Student: The target is the large ribosomal subunit protein bL17, from the Terrabacteria group: MRHQKARHLLGKPADQRKALLRSLTTELLRHEKITTTEARAKAVQSWAEKMVTLAKRGDLHARRQAAAYILDPEVVKKLFNETVTRFTERTGGYTQIVKIAPRMGDGAPMAVIQLL

The starting design is a 68-residue minibinder: GEYSEEEFEALLDRIREYLKKHPDVAEMLDQDEDGEVSEEDLRDFAERLIALFDLSPEEAAQYFYDDQ

What is the site like?

Tutor: It is mostly helical. The target offers nonpolar surface at W47, L60, A67, A68 and V76, among positive residues such as R22, R64 and K77. Every structure and binding outcome here comes from computation, with no experimental measurement behind it.

Student: The first candidate changes the binder's A to L at position 60 and A to V at position 61. What happens?

Tutor: It is predicted to bind better and becomes the working design. Neither helix 4 position touches the target steadily, before or after, so contacts don't explain the gain.

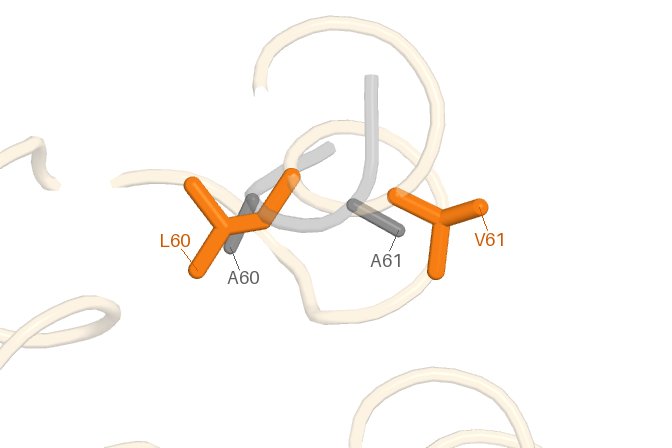
A to L at position 60 and A to V at position 61, with old side chains gray, new ones orange, and no target residue (otherwise blue) near enough to draw. Here and below, any dashes link polar atoms that lie close in one sampled model; the discussion ignores those that don't recur across predictions.

Student: What about E to K at position 33 with R to M at position 48?

Tutor: Computed binding goes down, and the candidate has no reliable placement. In the working design, loop residue E33 makes a backbone hydrogen bond with target D15, while R48 in helix 3 hydrogen-bonds to the backbone of target A67 and I70. Methionine's side chain cannot donate such bonds, which may matter.

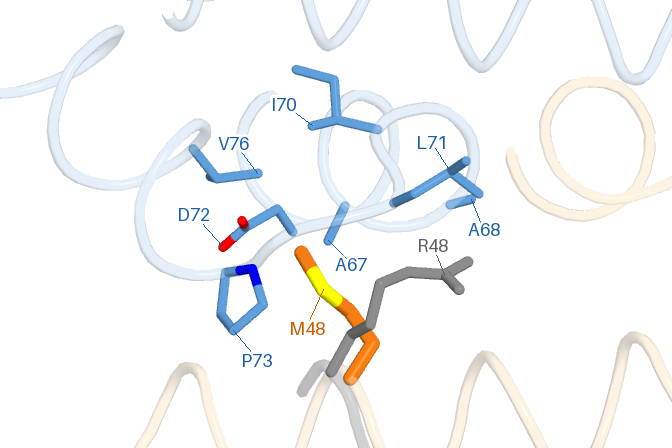
R to M at position 48, near target A67, I70 and P73.

Student: And M to F at position 28 with A to G at position 51?

Tutor: This pair is predicted to bind better, and both are kept. In helix 2, F28 retains methionine's contacts with target R22 and Q65 and adds W47 and A68, suggesting that a ring fills this patch well. Binder G51 loses packing against target P73 but keeps its backbone bond to K77. Either replacement could be responsible.

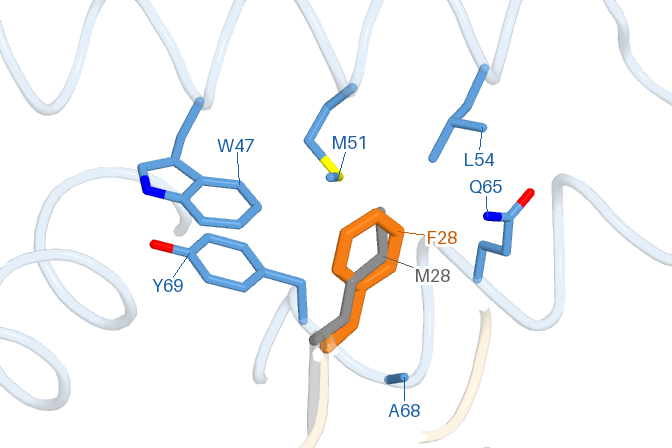
M to F at position 28, beside target W47, Q65 and A68.

Student: How do L to Y at position 29 and F to Y at position 64 fare?

Tutor: Computed binding drops sharply. Binder L29 normally rests on target A68, and binder F64 on target R64. Larger, more polar tyrosines may fit poorly, but the modelled complex is too uncertain to tell.

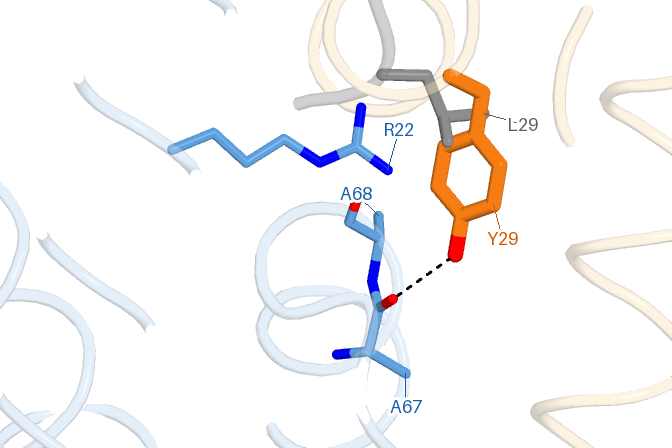
L to Y at position 29, near target R22, A67 and A68.

Student: What about R to Y at position 48 and D to N at position 54?

Tutor: The candidate is predicted to bind far worse, without a dependable docking. Tyrosine probably cannot reproduce arginine's spread of hydrogen bonds to the target backbone. Asparagine also removes the charge behind binder D54's salt bridge to target K77.

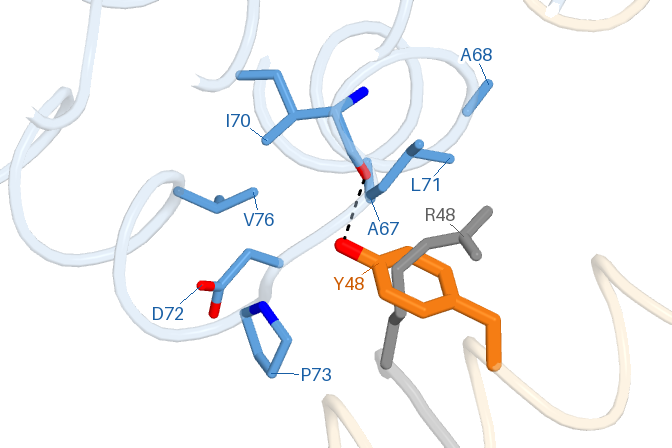
R to Y at position 48, with target A67, A68 and I70.

Student: Next is L to V at position 29 with E to G at position 36.

Tutor: Computed binding goes down a long way. Valine touches target A68 just as leucine does, and position 36 has no steady contact either way, so the contacts offer little explanation. Glycine might loosen the binder's loop.

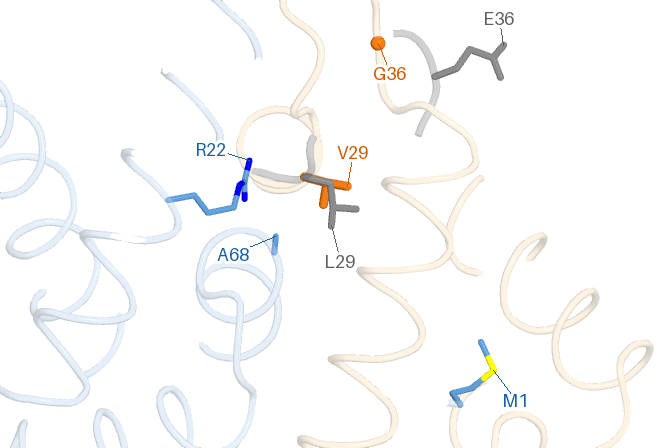
L to V at position 29 and E to G at position 36, with target R22 and A68.

Student: And D to E at position 41 with R to L at position 48?

Tutor: Predicted binding is much worse, and no trustworthy arrangement emerges. Binder D41 has no steady target contact to lose. Suspicion therefore falls on leucine, whose side chain cannot replace R48's bonds to target A67, A68 and I70.

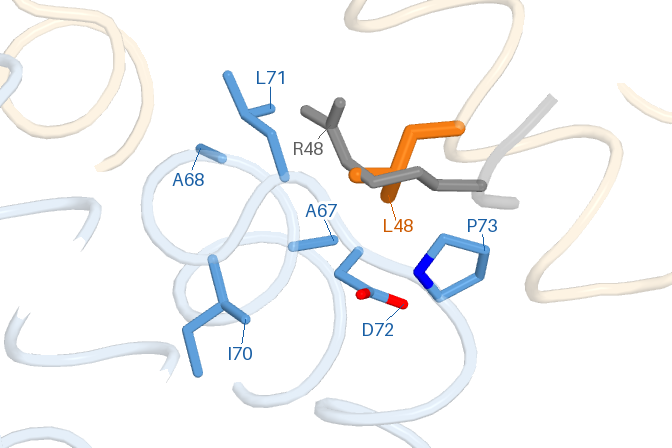
R to L at position 48, near target A67, A68 and I70.

Student: What comes of Y to E at position 63 and D to Q at position 67?

Tutor: Computed binding goes up, making this the working design. Both helix 4 positions still lie against target L60. Binder E63 gains a salt bridge to target R64 while position 67 loses one, so that arginine keeps a negative partner. The separate contributions are unknown.

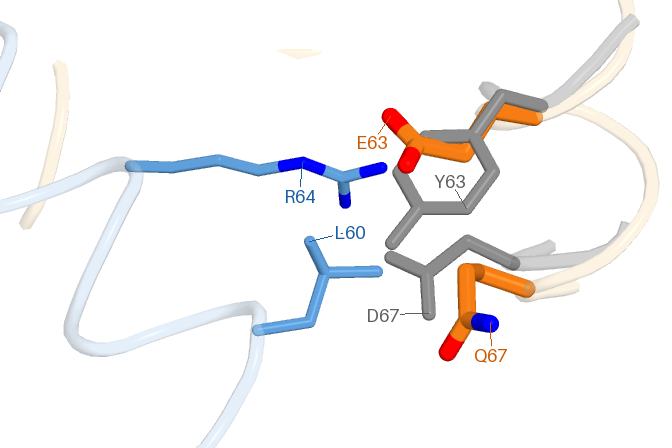
Y to E at position 63 and D to Q at position 67, beside target L60 and R64.

Student: Then L to F at position 52 with E to L at position 63?

Tutor: That is predicted to bind far worse. In helix 3, F52 adds target P73 and K77 to leucine's contacts with R63 and V76. Binder L63 stays on target L60 but cannot form the salt bridge. The ring may be too bulky, or the lost charge may contribute; touching more residues is no guarantee of improvement.

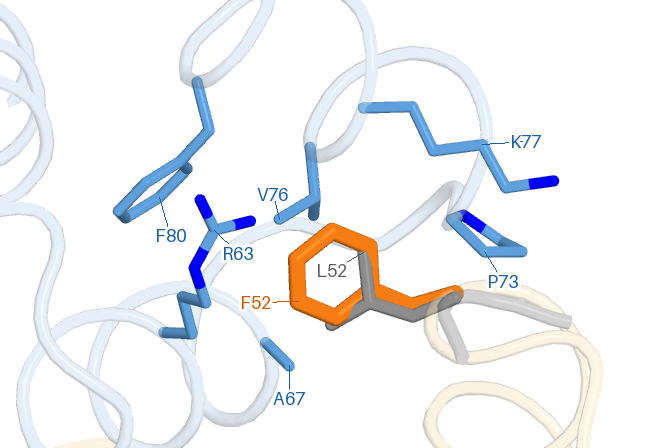
L to F at position 52, among target R63, P73, V76 and K77.

Student: How about D to E at position 30 and D to Y at position 32?

Tutor: Computed binding falls steeply, leaving the binder's placement uncertain. In the working design's loop, D30 only grazes target R22 and D32 has no lasting contact, so lost contacts hardly account for it.

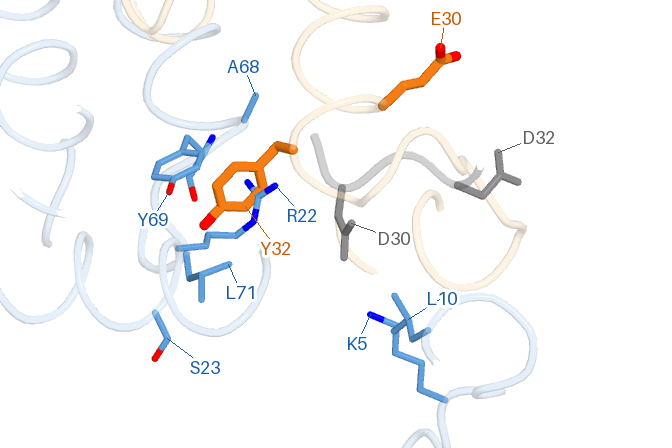
D to E at position 30 and D to Y at position 32, overlaid on the earlier pose near target R22, S23 and Y69.

Student: What about Y to D at position 18 with E to Q at position 40?

Tutor: It is predicted to bind much worse. Y18 in helix 1 hydrogen-bonds to target H61 and leans on R64, whereas the short aspartate scarcely reaches R64. Binder E63 also loses its contacts, and position 40 has no steady ones either way. Negative charge apparently cannot substitute for the ring's reach.

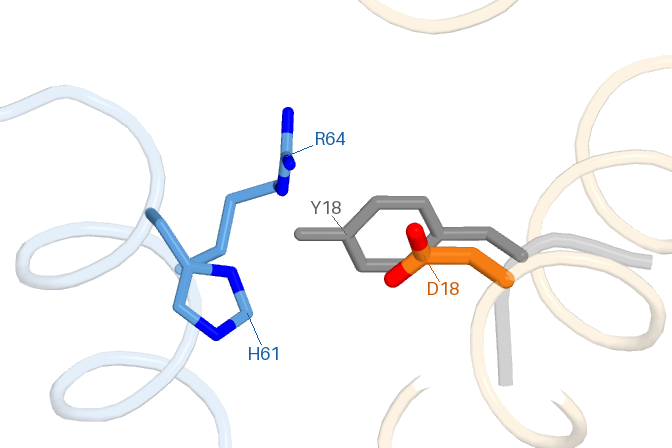
Y to D at position 18, near target H61 and R64.

Student: And V to G at position 25 with E to D at position 40?

Tutor: There is a large drop in computed binding. V25 in helix 2 sits against target Q65, which glycine merely brushes, and binder E63 loses its salt bridge. Position 40 still lacks steady contact. Glycine may cost both packing and helix stability.

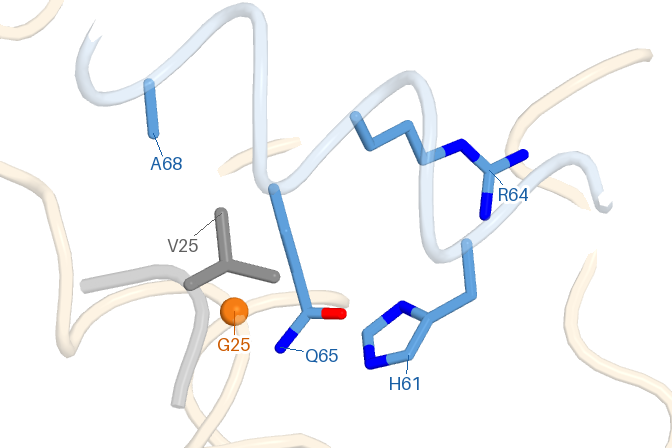
V to G at position 25, with target H61, Q65 and A68.

Student: What follows from F to I at position 28 and L to F at position 52?

Tutor: This candidate is predicted to bind far worse. Binder I28 keeps target R22, A68 and Y69 but loses W47, M51 and Q65. Binder F52 again spreads onto target P73 and K77, and the E63 salt bridge disappears. Both candidates containing F52 fare badly, though neither isolates it.

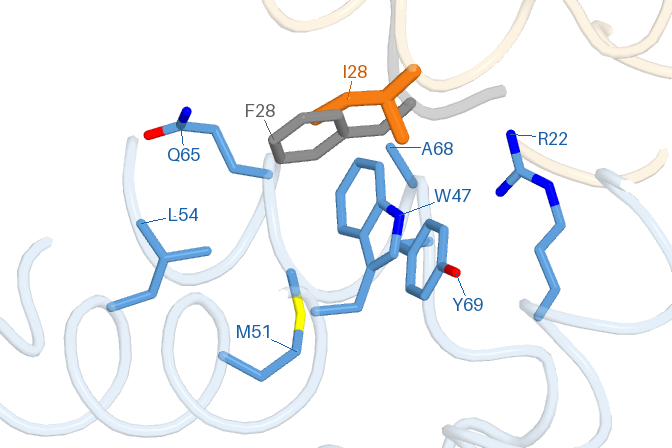
F to I at position 28, near target W47, M51, A68 and Y69.

Student: How about R to I at position 48 with Q to Y at position 67?

Tutor: Computed binding goes down. Binder I48 still packs against target L71 and P73, but arginine's hydrogen bonds are gone. Binder Y67 keeps target L60 and adds a backbone bond with R64. This suggests that packing alone is insufficient at position 48.

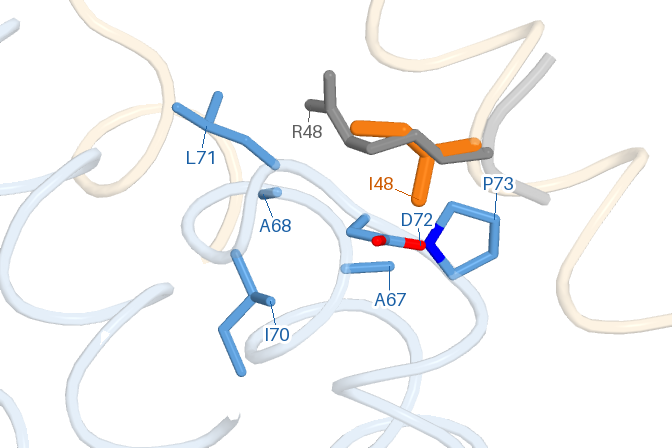
R to I at position 48, beside target A67, L71 and P73.

Student: And E to I at position 33 with R to F at position 48?

Tutor: The pair is predicted to bind far worse, with no convincing bound arrangement. In the working design, E33 forms a salt bridge with target K12 and R48 bonds to the target backbone. Nonpolar side chains can supply neither interaction.

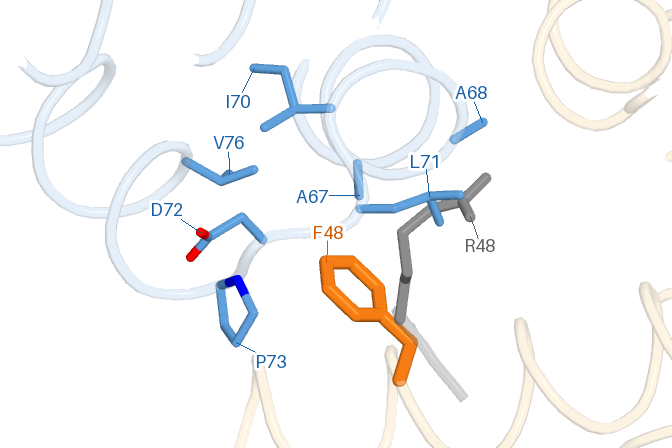
R to F at position 48, near target A67, I70 and P73.

Student: What about D to L at position 24 and F to L at position 28?

Tutor: Computed binding declines. Binder position 24 loses its hydrogen bond to target H61. L28 keeps target W47, A68 and Y69 but gives up M51 and Q65, and binder E63 loses its salt bridge. Either replacement could contribute.

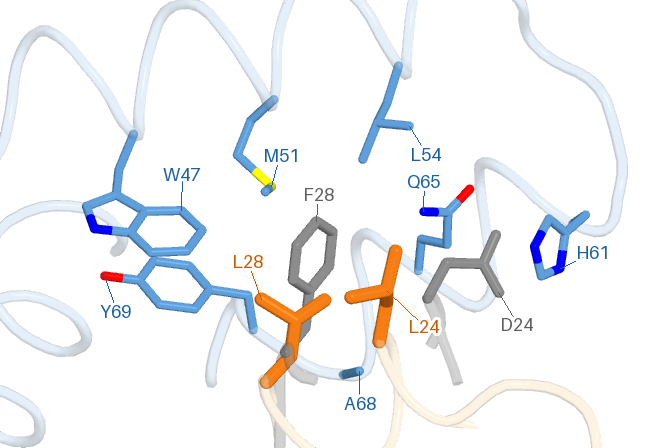
D to L at position 24 and F to L at position 28, with target W47, H61 and Q65.

Student: Then F to E at position 64 with Q to M at position 67?

Tutor: It is predicted to bind worse. Binder F64 lies against target R64, yet glutamate makes no steady contact despite its opposite charge. M67 only skims target L60, and binder D54 and E63 lose their salt bridges. Position 64 seems better suited to packing than to charge pairing.

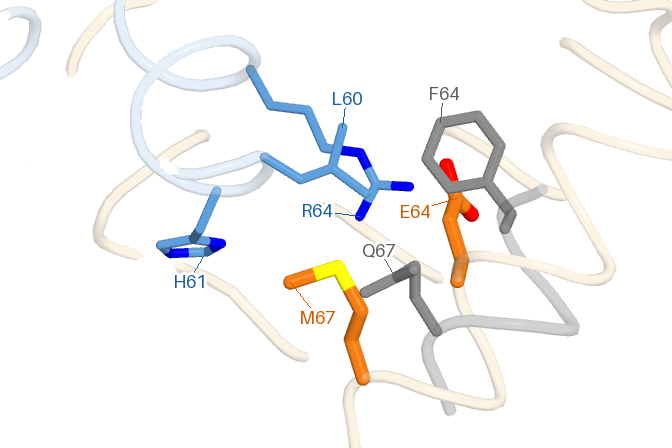
F to E at position 64 and Q to M at position 67, near target L60 and R64.

Student: How do F to L at position 28 and E to K at position 63 fare?

Tutor: Computed binding is about the same, so the working design stays. Binder L28 holds target W47, Q65 and A68 while losing M51 and Y69. Binder K63 touches target L60 without the salt bridge to R64. Leucine thus seems tolerable and that bridge dispensable here, which points toward position 24 in the earlier L28 candidate, and toward F52 in the L63 one.

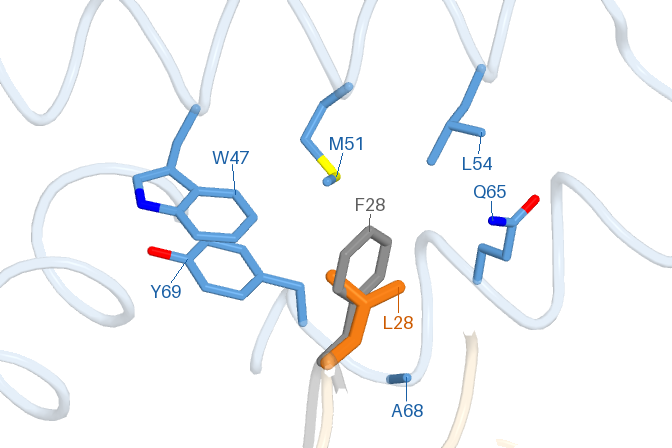
F to L at position 28, beside target W47, Q65 and A68.

Student: And H to T at position 22 with Q to D at position 67?

Tutor: This is predicted to bind far better, and both are carried forward. The restored D67 keeps target L60 and forms a salt bridge to R64, now alongside binder E63. Binder F53 also gains packing on R64. In the loop, T22 has much less contact with target H61 than histidine does, and binder Y18 loses its bond to H61. Paired acids around the arginine are a plausible explanation, but threonine may contribute too.

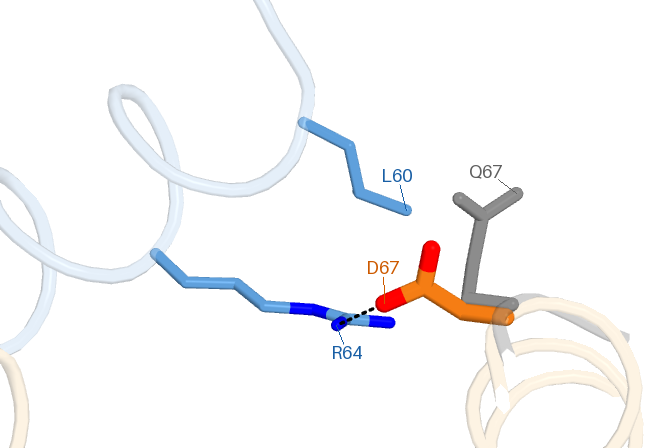
Q to D at position 67, beside target L60 and R64.

Student: Which design is best overall?

Tutor: That last working design: GEYSEEEFEALLDRIREYLKKTPDVAEFLDQDEDGEVSEEDLRDFAERLIGLFDLSPEELVQEFYDDQ

It differs from the start by T22, F28, G51, L60, V61 and E63. It is predicted to bind far better than the starting design, with a confidently modelled interface.

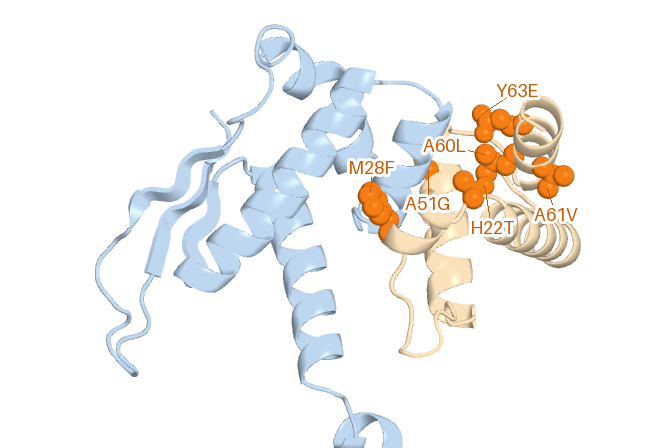
The final complex, with the target pale blue, the binder pale orange, and side chains that differ from the start as orange spheres.

Student: So what does this target want from a binder?

Tutor: The predictions favor arginine at binder position 48, donating hydrogen bonds to the backbone of target A67, A68 and I70. Every candidate replacing it fares worse, although each carries another replacement. At position 28 they favor phenylalanine against the patch around target W47 and A68, with leucine apparently tolerated.

Around target R64 and L60, they favor aromatic packing from binder Y18, F53 and F64, together with acids at 63 and 67. Binder D24, E33 and D54 supply polar partners for target H61, K12 and K77, respectively, while binder V25, L29 and L52 provide aliphatic packing.

Since the replacements come in pairs, the cautions are inferences: avoid a ring at 52, glycine at 25, removing the rings at 18 or 64, and disturbing the binder's loop from 29 to 36, even where it hardly touches the target.